# Side-chain swaps in a minibinder against YwiB

The target was the putative beta-barrel protein YwiB from Lentibacillus.

Target sequence: MKVAIELRTALDDQGQLEYHTTKAKGSLYQKGIKDVVIFEEDTEEGVIKNMLTIQSDKVSIKRTGAMTMHQQFSTERSTENVLRHPYGTIHMETDTQTIHYDQDAGHLTVDYAVKLNGQEPRQQQLEVLLVSDNGQEEER

Starting binder: MEEEELTEEEREIIREAYSILARALSPGSQGSFKRVKRELEELEEEVKSKGFSPEAAEEFYSIAGIIKAFVKEKKN

Predicted structure:
């Protein structure tokens, strides 16, 4: 099914609030207990491919651009991801507080904190809006 | 033995480097990669002018290298 995606990110960095919004088009696949959203972000720097996988108690995002990053969100335990390359290593620990997915509304919210190499945690929120993108014929 | 530890200024600049990295790694942040690159360049100039200790420089440039690899431009 084709969908329009709005991806909103909030980041609280020691009281400095930052918000980002990304809009894209992609595909939603509903496979039993999971929903998979695939979309691309086109920019001047190139294309980033995204695979968002949503279950009731865990979410993951795989971002593929110049590097590949796979971030997992789980309310049952902290998750870890390690970024390795010749310059060094970043250990990323994600502590997810809440996951709320309203499948009928196409609305996902994830509240989480991230530590990078043991630094003070940064509180973040991911919000995803999925809207069915059926049949616009405006080119003619 | 705190004399082997980073100075307060070094800690703050390294924290800023981690802040830039955190923004680059956030989902949906791709539209800000130009800003991330600019901020990192400005911070690198600050590090060069202030003369970091070898230990602080190693940590800073490790972070900077990962940021650059992550936001690497693919065009041309």
């Amino acid at each position: 099914m084709k969908v329009a995606i709005e991806l909103r990110t909030a980041l609280d960095d020691q009281g400095q609030l930052e918000y980002h919004t990304t809009k894209a088009k992609g595909s939603l696949y509903q496979k039993g207990i999971k929903d998979v959203v695939i979309f691309e972000e086109d920019t001047e720097e190139g294309v980033i491919k995204n695979m968002l996988t949503i279950q009731s108690d865990k979410v993951s995002i795989k971002r593929t651009g110049a590097m590949t990053m796979h971030q997992q969100f789980s309310t049952e335990r902290s998750t870890e991801n390690v970024l390795r390359h010749p310059y060094g290593t970043i250990h990323m620990e994600t502590d997810t507080q809440t996951i709320h997915y309203d499948q009928d509304a196409g609305h996902l919210t994830v509240d989480y904190a991230v530590k990078l190499n043991g630094q003070e945690p940064r509180q973040q929120q991911l919000e995803v809006l999925l809207v069915s993108d059926n049949g616009q014929e405006e080119e003619r | 033995m705190e004399e082997e530890e980073l100075t307060e200024e070094e800690r703050e600049i390294i924290r800023e480097a981690y802040s830039i990295l955190a923004r680059a790694l956030s989902p949906g942040s791709q539209g800000s990669f130009k800003r991330v690159k600019r901020e990192l360049e400005e911070l690198e100039e600050e590090v060069k002018s202030k003369g970091f200790s070898p230990e602080a420089a190693e940590e800073f440039y490790s972070i900077a290298g990962i940021i650059k690899a992550f936001v690497k431009e693919k065009k041309n």

All structures and binding outcomes here are computed predictions, with no measured affinities behind them.

## The third helix and the loop after the first helix

Versus the starting design, the mutant combining Glu3Trp and Ile66Val was predicted to bind better. Near the binder's N-terminus, Glu3 had no stable contact, whereas Trp3 lay against target Gln119. On the third helix, Ile66 had packed on target His85, Gly88, Thr89 and Ile90, and the smaller Val66 settled on Leu83, Gly88 and Ile90. Either the added aromatic surface or the altered fit could have helped. Both swaps were kept, making this mutant the current lead.

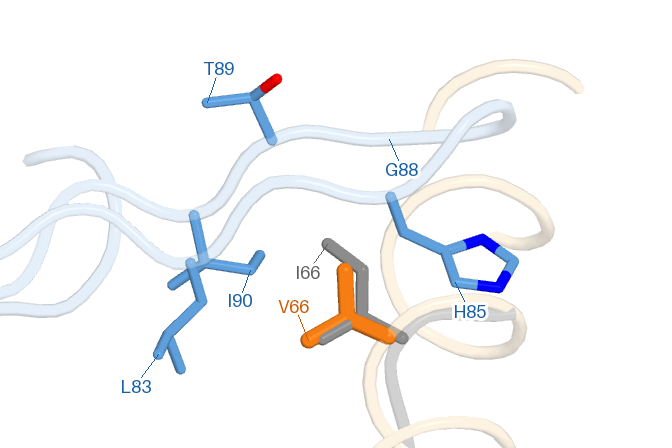
Ile66Val by target Leu83, His85, Gly88, Thr89 and Ile90, with the old side chain gray, the new one orange and target residues blue. The close-ups each come from a single predicted structure, whose polar contacts are dashed; the text follows the consensus of the predictions, so the two can differ.

In the Pro27Leu and Ile63Asn mutant, the binder's modeled hold on the target was much weaker. Pro27, in the loop after the first helix, had rested on target Ile61 and Leu126. Leu27 kept these and added Thr9 and Arg63, while Asn63 on the third helix only grazed target Ile90. However, the bonds from binder Leu25 and Ser29 to target Arg63 disappeared. Proline's rigidity may have shaped this loop, though the pair of swaps left the cause open.

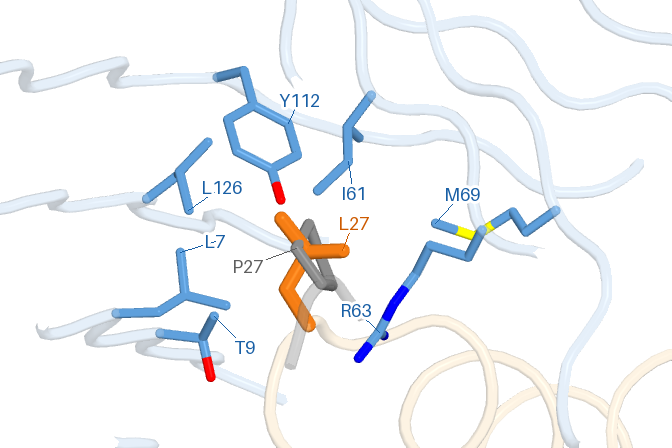
Pro27Leu with target Thr9, Ile61, Arg63 and Leu126.

Following Phe70Leu and Asn76Phe, the complex showed essentially unchanged predicted binding. Phe70 on the third helix had covered target Arg63, Met67 and Met69, whereas Leu70 reached only Met67. The binder's terminal residue 76 made no lasting contact in either form. New packing by binder Leu25 and Pro27 may have offset the smaller side chain, and neither swap was adopted.

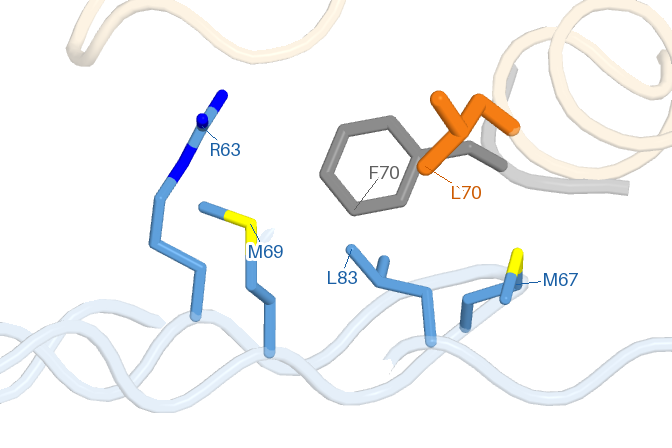
Phe70Leu with target Arg63, Met67, Met69 and Leu83.

The next mutant modeled paired Leu25Gln with Lys75Leu, and it appeared to leave binding about the same. Leu25, at the end of the first helix, had packed on target Met69, Leu83 and Met92 and bonded through its backbone to Arg63. Gln25 retained only Met69 but hydrogen-bonded to target Gln124, perhaps a fair exchange. Binder residue 75 had no steady partner before or after. The current lead stayed.

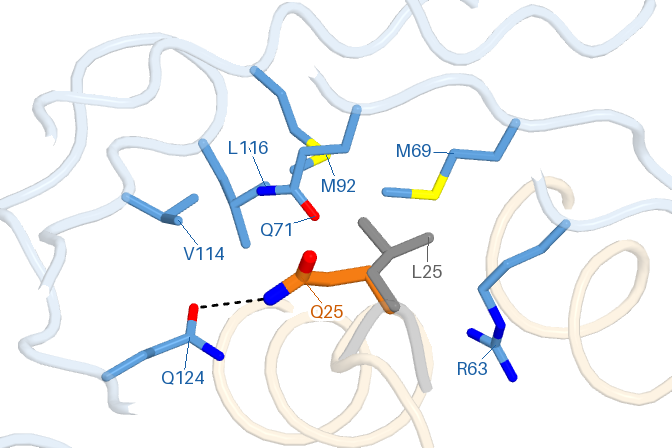
Leu25Gln with target Arg63, Met69, Met92 and Gln124.

## Tyr18 on the binder's first helix

Versus the current lead, Tyr18Phe was predicted to bind worse. Both rings packed on target Leu116, Asn117 and Gln119, but only tyrosine hydrogen-bonded to Asn117. Because this swap removed just a hydroxyl, that bond was the likeliest reason to prefer tyrosine.

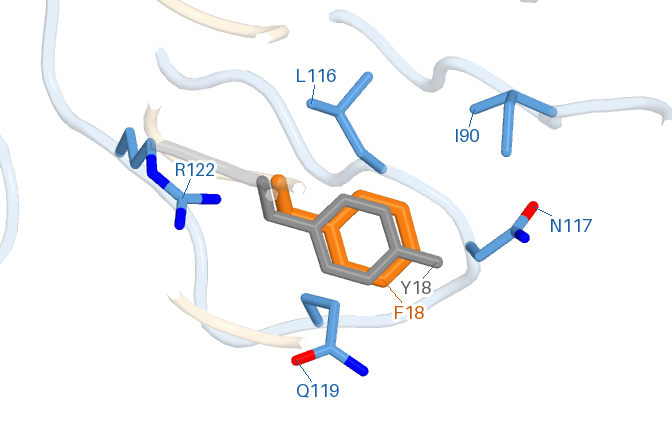
Tyr18Phe with target Leu116, Asn117 and Gln119.

In the Tyr18Lys and Ser29Ala mutant, the computed hold on the target was far weaker. Lys18 touched target Leu116 and bonded to its backbone, but gave up Asn117 and Gln119. In the binder's loop, Ala29 could not make the serine's hydrogen bond to target Arg63. A flexible chain probably replaced the broad ring poorly, though both swaps may have contributed.

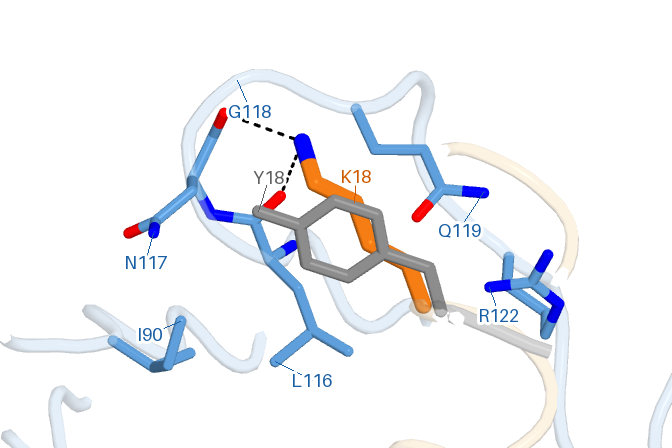
Tyr18Lys with target Leu116, Asn117 and Gln119.

Following Tyr18Leu and Gly31Lys, the complex showed impaired predicted binding. Leu18 still packed on target Leu116 and Gln119 but lost Asn117 altogether. On the second helix, Gly31 had brushed target Thr43, and Lys31 found no stable partner. The result again suggested that hydrophobic contact alone was not enough at position 18.

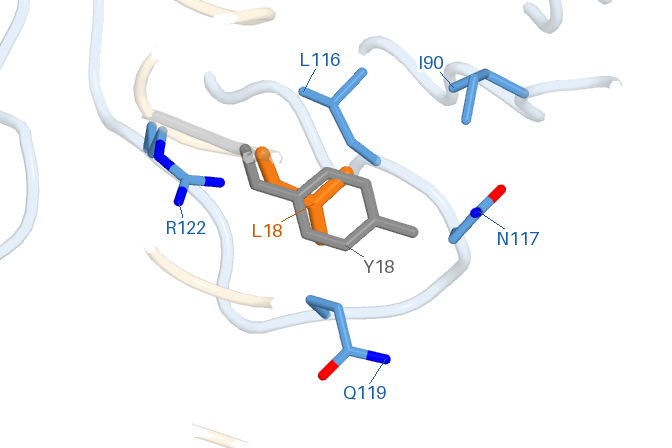
Tyr18Leu with target Leu116, Asn117 and Gln119.

## Facing the target's His20, Thr9 and Ile90

Modeled alone, Ser32Val appeared to leave binding largely unaffected. Ser32 on the second helix had hardly reached target His20, and Val32 packed against it. Nearby, binder Ser29 and Gln30 gained backbone bonds while Gly28 lost its bond to target Thr22. These changes may have balanced out, and valine was not kept.

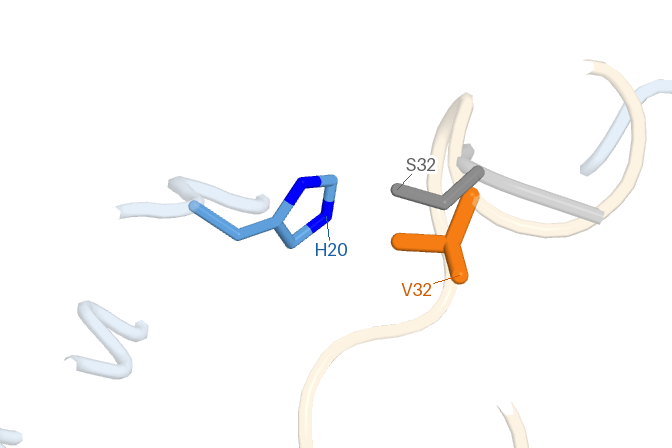
Ser32Val with target His20.

Versus the current lead, the Gly28Ser and Arg35Lys mutant was expected to bind worse. Lys35 on the second helix preserved the arginine's salt bridge to target Glu18. In the loop, Ser28 traded glycine's backbone bond to target Thr22 for bonds to Thr9 and His20 and packing on Leu7, Arg8 and Thr21. Binder Leu25 also lost its backbone bond to target Arg63. Despite the new contacts, a side chain here may have displaced a loop that fitted better with glycine.

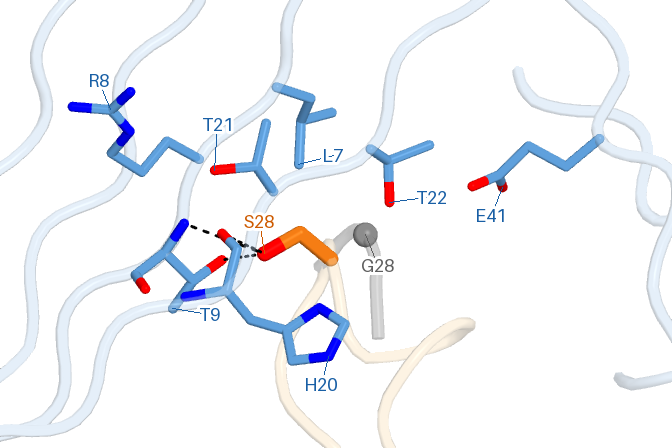
Gly28Ser with target Leu7, Arg8, Thr9, His20, Thr21 and Thr22.

In the Val66Arg mutant, the binder's predicted grip was far weaker. Val66 had fitted against target Leu83, Gly88 and Ile90. Arg66 bonded to the backbone of target Thr89 but packed only on Ile90. A long, charged side chain probably suited this mostly nonpolar patch badly, since charge is costly to strip of water.

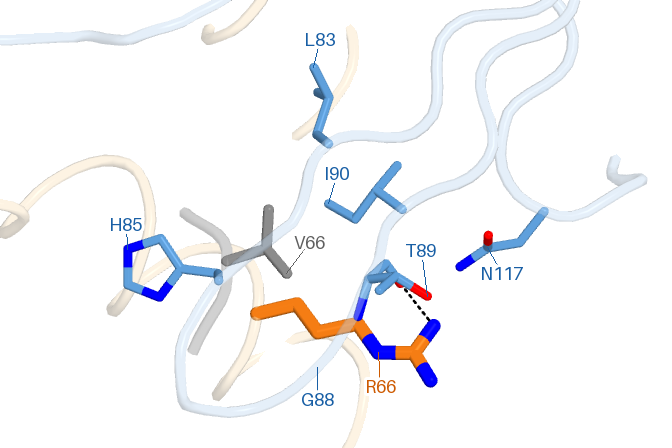
Val66Arg with target Leu83, Gly88, Thr89 and Ile90.

## The first helix and neighboring positions

Following Ser19Tyr and Ala69Tyr, the modeled complex showed poorer binding. Ser19 on the first helix had hydrogen-bonded to target Asp13 and Arg122. Tyr19 packed on these and Leu11 instead, and bonded to target Glu18. On the third helix, Ala69 had touched target Met67 and His85, whereas Tyr69 lay on His85 and Tyr87. Either ring may have been too bulky for a site suited to a small residue.

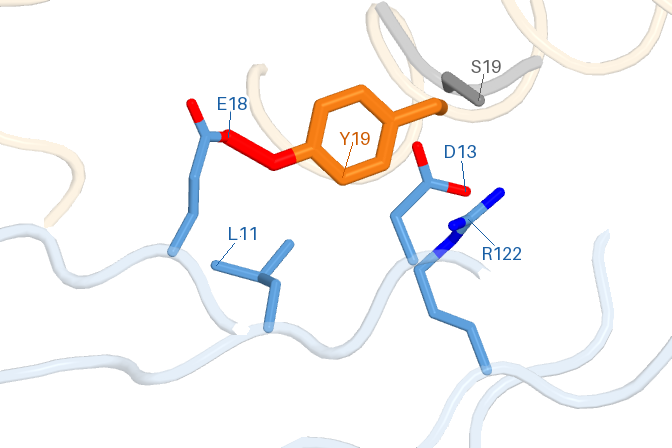
Ser19Tyr with target Leu11, Asp13, Glu18 and Arg122.

The swap modeled next was Leu21Phe, and it appeared to impair binding. Leu21 on the first helix had packed on target Ile90 and Leu116, while Phe21 reached Leu83 and Ile90. Binder Leu25 lost both its packing on target Leu83 and its backbone bond to Arg63, suggesting that the ring crowded its neighbor.

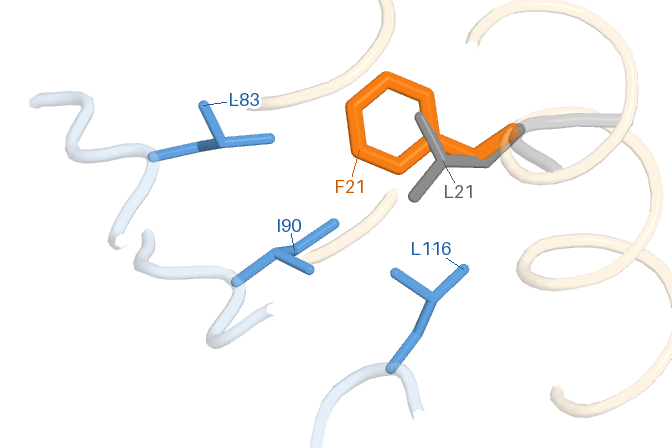
Leu21Phe with target Leu83, Ile90 and Leu116.

Versus the current lead, Arg23Gln with Ala69Ser was predicted to bind less well. Arg23 on the first helix had lain against target Glu18, and Gln23 moved to His20, removing a positive charge from an acidic area. Ser69 hydrogen-bonded to target His85 but no longer touched Met67. Binder Ser19 also lost its bond to target Arg122. This mutant could not show which swap was responsible.

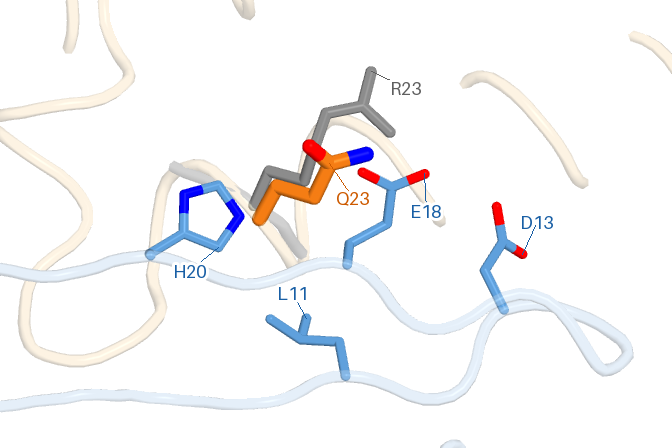
Arg23Gln with target Asp13, Glu18 and His20.

In the Tyr18Ile and Ser26Asp mutant, the computed hold on the target was much weaker, and the binder shifted position. Like leucine, Ile18 kept target Leu116 and Gln119 but lost Asn117. In the loop, Asp26 retained the backbone bond to target Arg63 but exchanged the serine's bond to Gln124 for one to Thr9. Disturbing both anchors at once may explain the size of the drop.

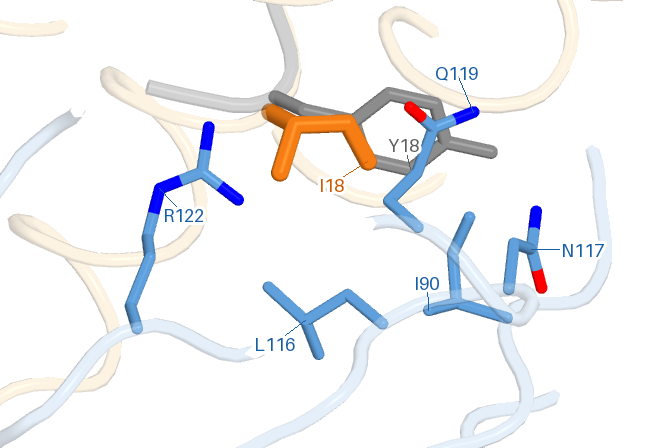
Tyr18Ile with target Leu116, Asn117 and Gln119.

Following Ser19Ala and Ser29Met, predicted binding declined. Ala19 only skimmed target Asp13 and Arg122, to which the serine had bonded. Met29 gave up the bond to target Arg63 and packed on Thr9, Leu11 and His20. The added nonpolar contact apparently did not repay the loss of the serine hydroxyls.

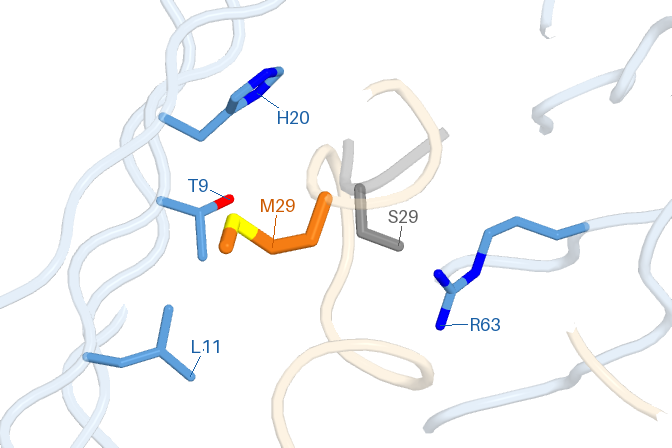
Ser29Met with target Thr9, Leu11, His20 and Arg63.

Modeled together, Ala22Arg and Phe33His appeared to weaken binding. Ala22 on the first helix had rested on target Arg122. Arg22 bonded to target Gln124 and the backbones of Asp12 and Gln123, but brought its positive charge close to Arg122, which lost its bond to binder Ser19. On the second helix, His33 touched target Glu45 in place of Phe33's packing on Ile48. Charge repulsion and lost hydrophobic contact were both plausible causes.

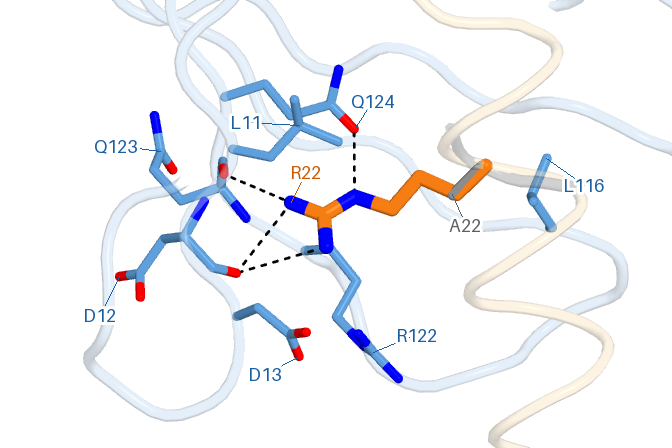
Ala22Arg with target Leu11, Asp12, Arg122, Gln123 and Gln124.

## Beside the target's His20 and His85

Versus the current lead, Ser32Gln was predicted to bind better. Where serine had scarcely touched target His20, Gln32 both packed on it and hydrogen-bonded to it. Binder Arg15 and Ser29 also gained backbone bonds to target Arg122 and Glu41, respectively. Valine had offered packing without benefit, so glutamine's reach and polar amide probably made the difference. This mutant became the current lead.

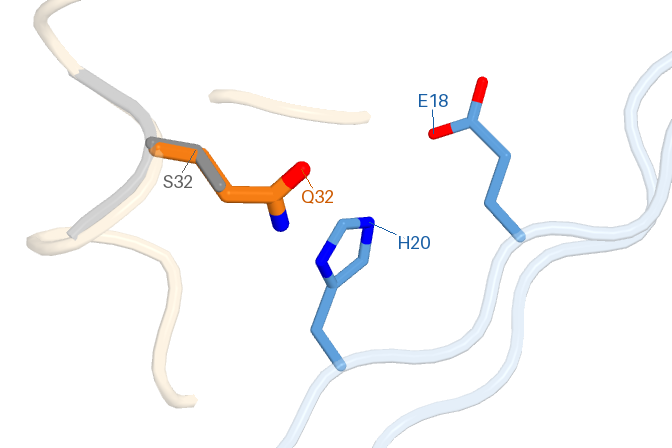
Ser32Gln with target Glu18 and His20.

In the Ala69Ser mutant, the binder's expected hold on the target was weaker. Both residues packed on target His85, so the contacts did not explain the decline. Serine's lower helix propensity may have played a part. This swap alone might also account for some of the earlier loss when it accompanied Arg23Gln.

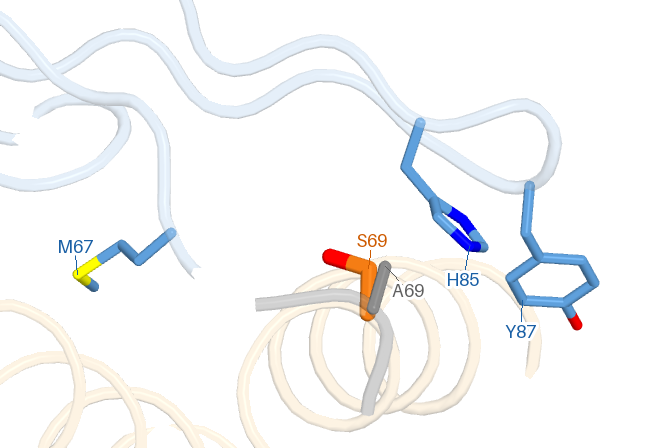
Ala69Ser with target Met67, His85 and Tyr87.

## What the target asks of a binder

The best design carried Glu3Trp, Ser32Gln and Ile66Val. It was predicted to bind far better than the starting design, with a confidently modeled interface.

Final binder: MEWEELTEEEREIIREAYSILARALSPGSQGQFKRVKRELEELEEEVKSKGFSPEAAEEFYSIAGVIKAFVKEKKN

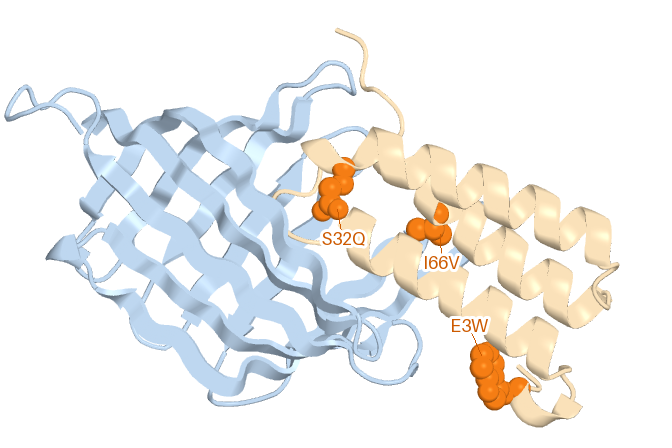
The whole final complex, with the target pale blue, the binder pale orange and the side chains that differ from the start as orange spheres.

On the binder's first helix, the predictions favored tyrosine at 18, packing on target Leu116 and Gln119 while bonding to Asn117. They also favored leucine at 21 against target Ile90 and Leu116. Ser19, bonded to target Asp13 and Arg122, and Arg23, paired with Asp13 and Glu18, seemed worth keeping, though both were changed only alongside other swaps.

The binder's loop fared best with Ser26, Pro27, Gly28 and Ser29 intact, engaging target Arg63, Gln124, Ile61, Leu126 and Thr22. Beyond it, the models favored glutamine at 32 for target His20, a compact hydrophobic residue at 66 for the patch around Ile90, and alanine at 69 beside His85. Trp3 may have added useful packing on target Gln119, while binder positions 25 and 70 appeared more tolerant.

The predictions argued against charge at 66, an aromatic ring at 21, losing the hydroxyl at 18 and, less certainly, placing a positive charge next to target Arg122. Larger side chains often made new contacts yet fared worse, so the models favored additions that left the existing anchors in place.